Editing a minibinder against DNA polymerase III subunit chi

The target was DNA polymerase III subunit chi from a Gammaproteobacteria bacterium.

Target sequence: MSNPQVVFYEIPDKDPTMLVRAICKLICEYYRANTNVHVLTANESELTFLDETLWSYPRNSFIPHLRASATQEKCRVTLDCTPTFEGSGSVLINHTNDIPICVEQFDIVCEFVLQQQEMKQQARSKFASYRKKYGNPSFVNISDWENRPILDL

Starting binder sequence: MSEEEEEEILEELREEIEELEVKLGEYEDRETERIAEEVSEDESLSEEEKKKELNKRFSELQNLMQGFENAKEIVDNGMIEYMKRVIKLLKKRL

Folding the sequences together gives this model.
Amino acid sequence: MSNPQVVFYEIPDKDPTMLVRAICKLICEYYRANTNVHVLTANESELTFLDETLWSYPRNSFIPHLRASATQEKCRVTLDCTPTFEGSGSVLINHTNDIPICVEQFDIVCEFVLQQQEMKQQARSKFASYRKKYGNPSFVNISDWENRPILDL
Amino acid sequence: MSEEEEEEILEELREEIEELEVKLGEYEDRETERIAEEVSEDESLSEEEKKKELNKRFSELQNLMQGFENAKEIVDNGMIEYMKRVIKLLKKRL
């Protein structure tokens, strides 16, 4: 099993709702590329907000998704706030404050960062931890993410 | 819920999807023409702005068509609650 490839996406916004929208857009891009995606949130409240946001953004996308599935047999996009995952996955989007123990089960791990000092400090700490264990993460400042594919930037 | 009850619900959802497919096709035709006319006739936009506006609006329409195709593909996976919500949203739009 190889190390996950870790990517940090910094968005040019301080609004947490825009961060969740950027996550939903990345989910949509991976779904259209036929890539399985698992998303972790810190708690049930954030899980519910992500779920409802995904129904409305990107507009008209209607990305199929399920909550709390241990497997992706029925649906390629799964959302959870418990950091467990059965087997191997393709993409993990981590919307928690920690590095979850399941990161090694994924080929790609995506982290998102708002332009806020507190979040930037947390991101630096995570970056150092990932680097130490899995090799250098990528860092991408996605300035025009609403109008261009995140995966192209 | 029994397996038999689930299958009956799925069959009803498939029938609704088939009806919506016809309406969605008609909607796509109407919206394609409406978007082209509205943007072409908008004298407040430069030619470059018209191109960007067309790309944006057609992309949103394509999202809707693709979303419906995604929904059709997964109805057989037994995602009843997802399908109910998609049908509700489409009926409201169409």

Every structure and outcome described here was a computed prediction, and none was confirmed by experiment.

1. The first round changed Arg85 to Phe in the binder's third helix, and the mutant was predicted to bind far less avidly than the starting design. The arginine had formed a salt bridge with the target's Glu52 and rested against its Trp55. With phenylalanine, the binder could no longer be placed reliably on the target. Either the lost charge or the rigid ring might have been responsible. The starting design remained the incumbent, the best so far and the basis for the next edit.

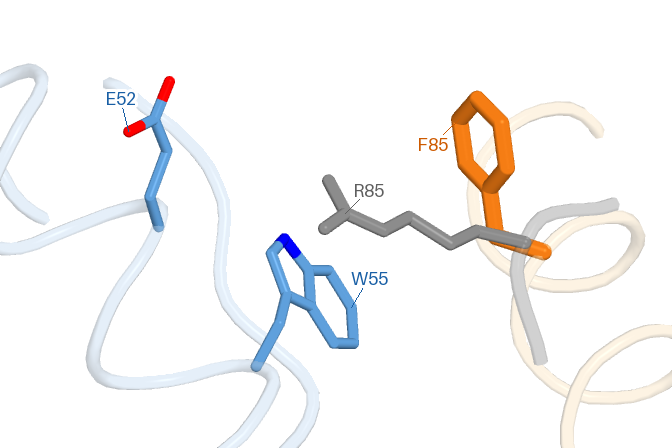
The binder's Arg85 to Phe edit beside target Glu52 and Trp55, with the old side chain in gray, the new one in orange and target residues in blue. The close-ups each come from a single predicted structure, whose polar contacts are dashed; some don't hold up in repeat predictions, and the text doesn't count them.

2. Here Arg85 to Met was examined, and predicted binding was essentially unaffected. Methionine gave up the salt bridge to target Glu52 but still lay against target Trp55. The charge therefore seemed dispensable, and the trouble with phenylalanine was more likely its shape. Arginine and methionine both have long, flexible chains that can settle along a tryptophan ring. The edit was not kept.

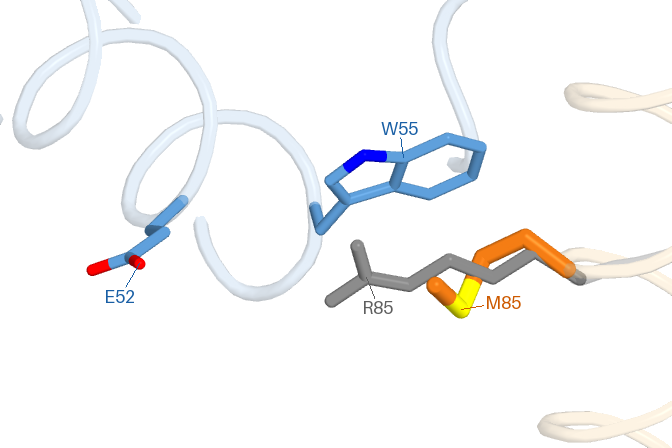
The binder's Arg85 to Met edit, with target Glu52 and Trp55.

3. When the binder was edited by Glu60 to Thr, Gly67 to Ile and Tyr82 to Trp, it was expected to bind far less strongly. In the second helix, Glu60 had paired with target Arg59 and made a backbone hydrogen bond to target Asn60, while Gly67 had just grazed the target loop from Asn60 to Phe62. In the third helix, Tyr82 had lain against target Trp55 and Pro64 and hydrogen-bonded to the backbone of target Phe62. No dependable arrangement emerged for the mutant. Lost polar contacts or crowding by the larger side chains could have explained this, but no single edit could be blamed. The incumbent stood.

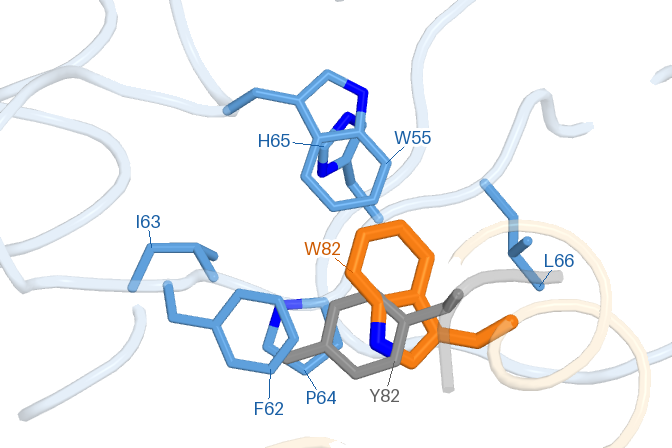
The binder's Tyr82 to Trp edit, with target Trp55 and the stretch from Phe62 to Leu66.

4. Asn70 to Lys, in the second helix, appeared to impair modelled binding. The asparagine had sat against target Tyr31 and Pro64, whereas the lysine left the binder's placement uncertain. A long, charged side chain may have been a poor fit beside those two rings, and Asn70 stayed.

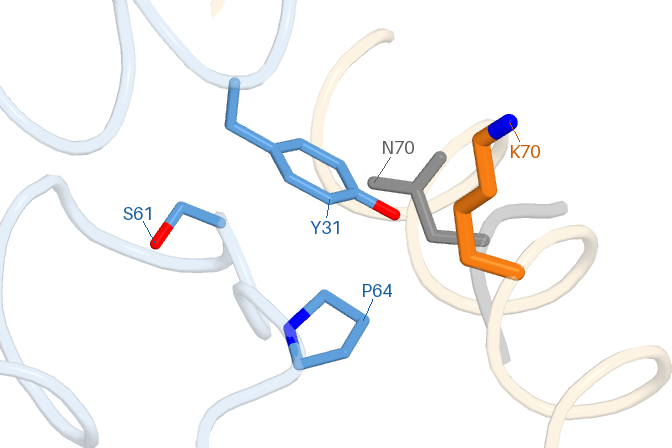
The binder's Asn70 to Lys edit, with target Tyr31, Ser61 and Pro64.

5. The mutant carrying Asn77 to Leu, Gly78 to Arg and Leu89 to Asn was predicted to bind less avidly than the incumbent. Asn77, at the end of the second helix, had hydrogen-bonded to the backbone of target Lys74, which Gly78 in the following loop only brushed. Leu89, in the third helix, had leaned on target Trp55 and Phe62. The new complex was too uncertain for its contacts to be read. A polar amide beside two aromatic rings was one plausible cost, and an arginine near a lysine was another. All three edits were dropped.

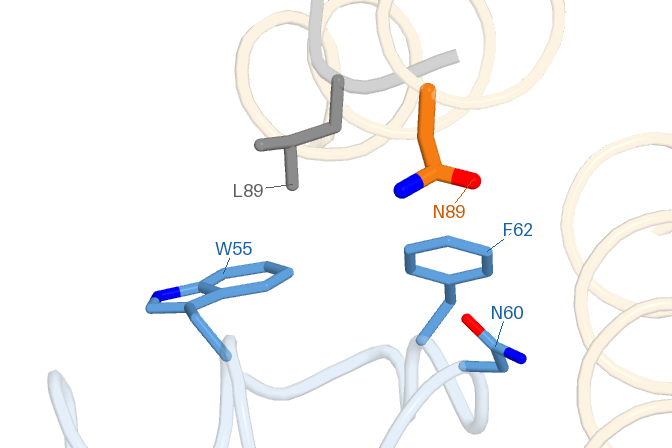
The binder's Leu89 to Asn edit, with target Trp55, Asn60 and Phe62.

6. This round examined Ile74 to Thr in the second helix, and predicted binding was enhanced. Threonine touched target Pro64, as isoleucine had. Elsewhere, binder Tyr82 gained contact with target Ile63, and binder Asn63 lost its hydrogen bond to the backbone of target Arg59. Threonine branches near the backbone as isoleucine does but is smaller, so it may have let the binder settle differently against the loop, although the contacts gave no clear explanation. This design became the incumbent.

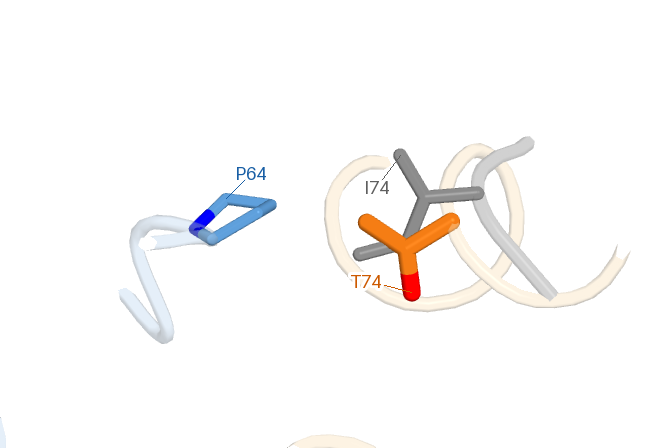
The binder's Ile74 to Thr edit, with target Pro64.

7. Edited by Lys72 to Gln, the binder was expected to hold the target about as strongly as before. Neither side chain at this second-helix position made lasting contact with the target, which probably explained why removing the charge mattered so little. Lys72 was retained.

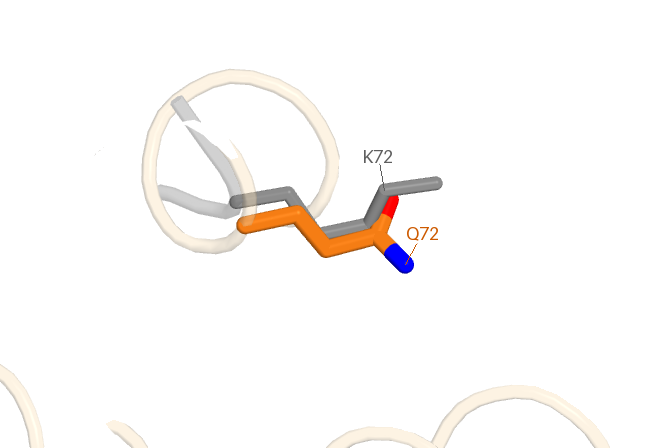
The binder's Lys72 to Gln edit, with no target residue near enough to be drawn.

8. Val86 to Phe, in the third helix, appeared to improve computed binding. Valine had touched target Trp55, whereas phenylalanine lay against target Phe62, and binder Leu90 lost its own contact with that ring. Two aromatic side chains can bury a broad nonpolar surface between them, and that pairing may have outweighed the contacts given up. Phe86 joined Thr74 in the new incumbent.

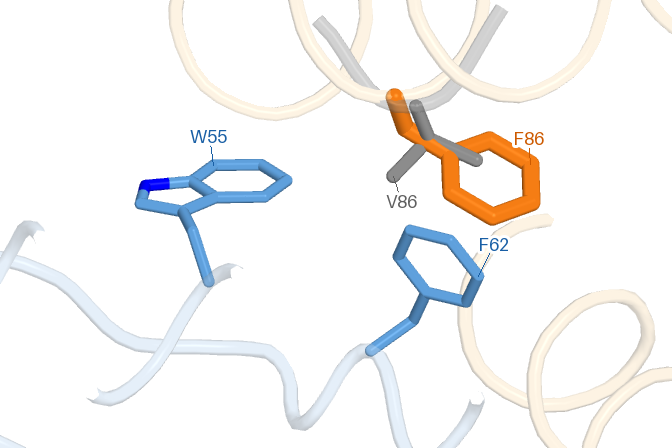
The binder's Val86 to Phe edit, with target Trp55 and Phe62.

9. The Glu6 to Lys mutant was predicted to bind much as the incumbent did. This position in the first helix had no persistent contact with the target under either charge. Binder Asn77 did lose its hydrogen bond and packing with target Lys74, without evident cost, which suggested that those contacts contributed little. The incumbent was unchanged.

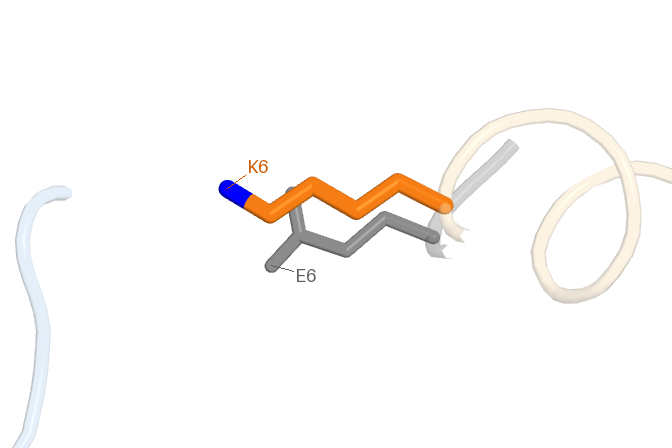
The binder's Glu6 to Lys edit, with no target residue close enough to appear.

10. Next came Tyr82 to Arg, and predicted binding was greatly diminished. Arginine kept contact with target Trp55 but lost the tyrosine's contact with target Pro64 and its hydrogen bond to the backbone of target Phe62. It instead formed a salt bridge with target Asp51, lay against target His65 and hydrogen-bonded to that residue's backbone. The binder's Asn70 and Glu73 also found new polar partners, yet its Leu64 came off target Phe62 and its Thr74 came off target Pro64. The added polar contacts apparently could not replace a close fit against that loop, so Tyr82 stayed.

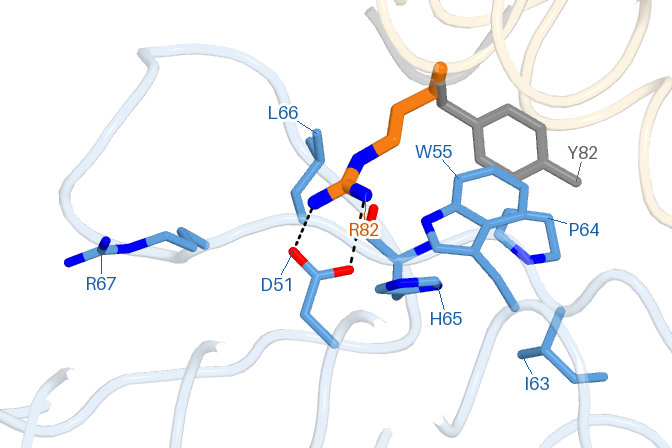
The binder's Tyr82 to Arg edit, with target Asp51, Trp55 and the stretch from Ile63 to Arg67.

11. With Leu64 to Val in its second helix, the binder was expected to bind less strongly. Leucine had reached both Asn60 and Phe62 of the target, while valine reached only Asn60. Valine is also nonpolar but is shorter, so the likely cost was the lost reach to the aromatic ring. The incumbent kept its leucine.

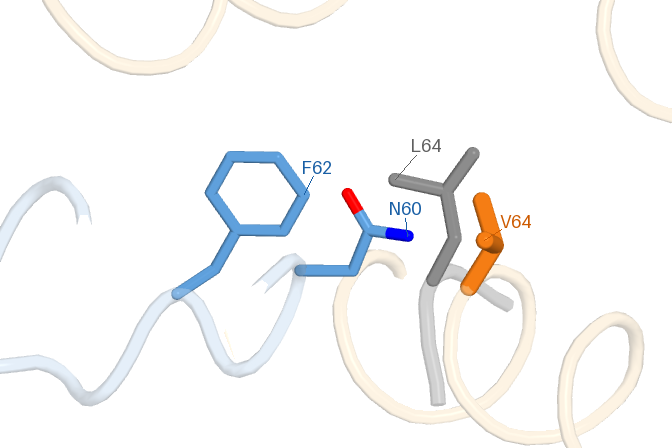
The binder's Leu64 to Val edit, with target Asn60 and Phe62.

12. Glu60 to Asp, Leu64 to Tyr and Leu89 to Phe together appeared to impair modelled binding severely. The shorter aspartate kept the backbone hydrogen bond to target Asn60 but lost the salt bridge to target Arg59. Both new aromatic residues touched the same partners as the leucines they replaced. Meanwhile, binder Arg85 switched from target Glu52 to Asp51, and binder Arg93 lost both its hydrogen bond to target Asn60 and its closeness to the like-charged target Arg59. The missing salt bridge and the added bulk were both plausible causes, but this round could not separate them. None of the edits was adopted.

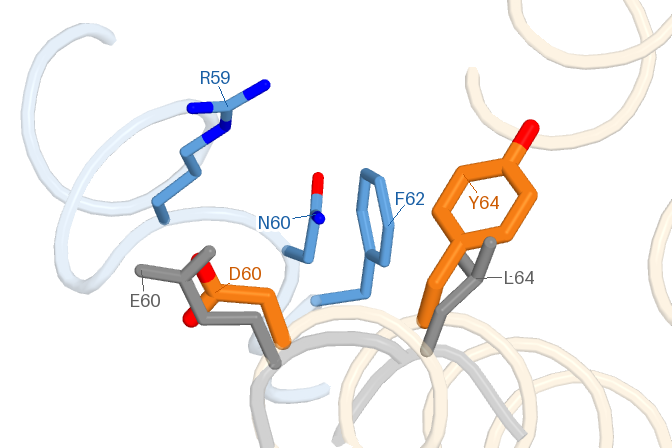
The binder's Leu64 to Tyr and Glu60 to Asp edits, with target Arg59, Asn60 and Phe62.

13. The mutant combining Glu60 to Phe, Leu64 to Gly and Asn70 to Thr was predicted to bind far less avidly than the incumbent. The binder shifted on the target. Its Phe60, unable to form the salt bridge with target Arg59, lay among target Cys28, Arg32, Pro58, Asn60 and Ser61, while its Gly64 and Thr70 made only glancing contact. Binder Tyr27 and Glu31 picked up target Asn60 and Arg59, respectively, but binder Thr74 and Asn77 lost their partners. The new contacts seemed a poor exchange for the second helix's original fit, and glycine may also have destabilized that helix. The incumbent remained.

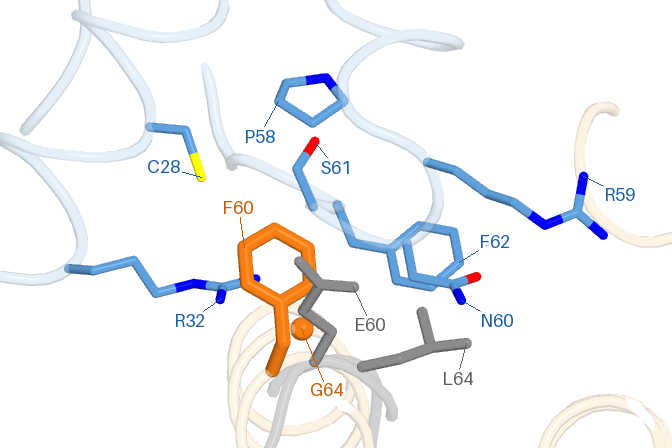
The binder's Glu60 to Phe and Leu64 to Gly edits, with the old binder overlaid on the new pose beside target Cys28, Arg32 and Pro58 to Phe62.

14. Here Asn77 to Gln was examined, and computed binding was about the same. The longer amide lost the hydrogen bond and packing with target Lys74 and merely skimmed that residue and its neighbor Glu73. As in the ninth round, this attachment seemed expendable. The incumbent was left as it was.

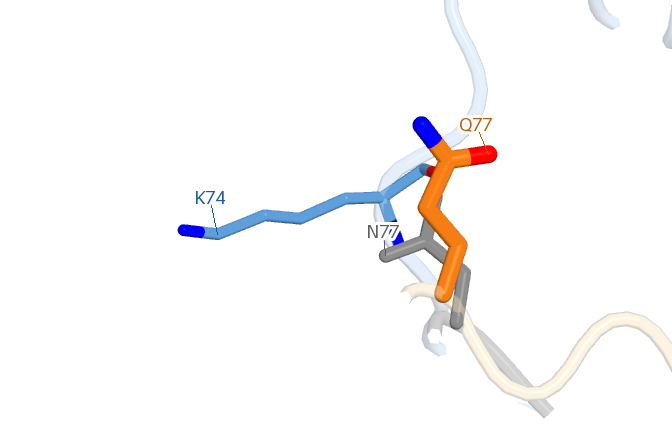
The binder's Asn77 to Gln edit, with target Lys74.

15. When the binder was edited by Glu6 to Lys, Asn77 to Gln and Met83 to Leu, it was expected to bind more strongly. Neither position 6 nor position 83, in the third helix, had sustained contact with the target before or after, and Gln77 again only skimmed target Glu73 and Lys74. Met79, in the binder's loop, gained contact with target His65. The first two edits had each been neutral alone, but Met83 to Leu had not been tried alone, so the gain could have come from it or from the combination. A subtle repositioning of the binder's loop was one possible reason. All three edits entered the incumbent.

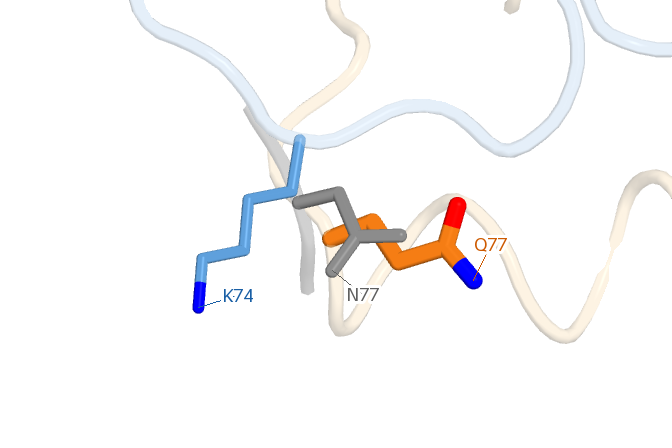
The binder's Asn77 to Gln edit, drawn beside target Lys74.

16. Glu60 to Gln, Arg85 to Ala and Leu89 to Asn appeared to impair predicted binding greatly. Gln60 kept the backbone hydrogen bond to target Asn60 but lost the salt bridge to target Arg59. Ala85 still touched target Trp55 but could not pair with target Glu52, and Asn89 kept target Phe62 while losing Trp55. Binder Phe86 gained contact with that tryptophan, and binder Met79 lost target His65. Since methionine had shown the charge at position 85 to be dispensable, the likelier costs were the lost charge at position 60 and the thinner nonpolar cover over target Trp55. These edits were discarded.

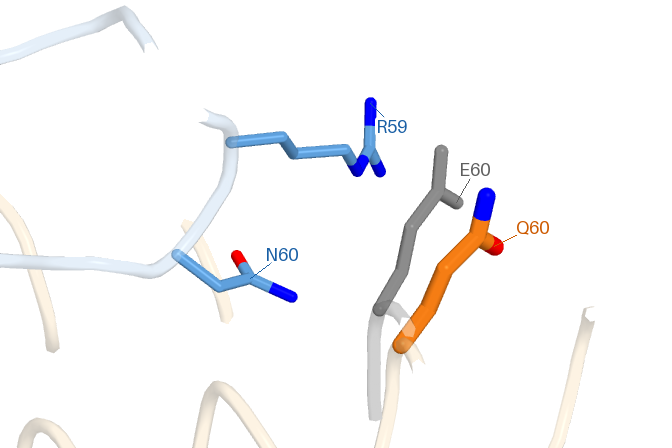
The binder's Glu60 to Gln edit, with target Arg59 and Asn60.

The best design overall came from the fifteenth round. It carried Glu6 to Lys, Ile74 to Thr, Asn77 to Gln, Met83 to Leu and Val86 to Phe. Its interface was modelled with confidence, and it was predicted to bind far better than the starting design.

Final binder sequence: MSEEEKEEILEELREEIEELEVKLGEYEDRETERIAEEVSEDESLSEEEKKKELNKRFSELQNLMQGFENAKETVDQGMIEYLKRFIKLLKKRL

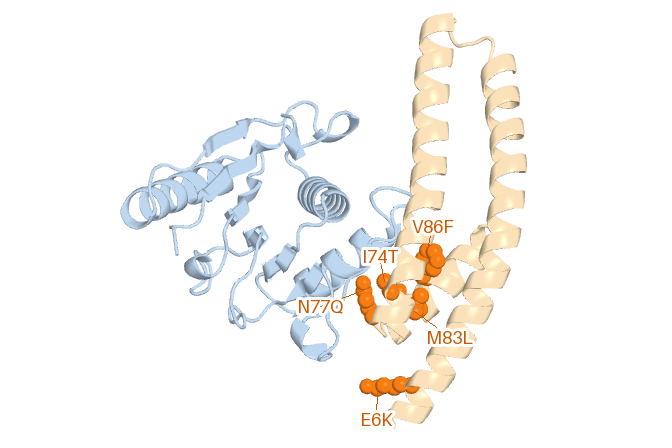
The whole final complex, with the target in pale blue, the binder in pale orange and the side chains that differ from the start as orange spheres.

The predictions favored a binder whose second and third helices fitted closely around the target's Trp55 and its loop from Arg59 to Leu66. At the center, they favored binder Tyr82, with its ring against the target and a hydrogen bond to the loop's backbone. Around target Phe62, they favored nonpolar side chains with enough reach: leucine at binder position 64 and phenylalanine at 86. Binder Leu89, spanning both aromatic rings, and Glu60, paired with target Arg59, also seemed valuable, although they were only ever changed alongside other residues. Near target Pro64, the preferred binder residues were compact, with Asn70 favored over lysine and Thr74 over isoleucine, while Met79 covered the far end of the loop. Binder position 85 accepted either flexible arginine or methionine, and single edits at 6, 72 and 77 made little difference.

The predictions argued against phenylalanine at binder position 85, a shortened side chain at 64, and long, positively charged residues at 70 or 82. Above all, they disfavored giving up the fit against target Phe62 and Pro64, even in exchange for new salt bridges and hydrogen bonds.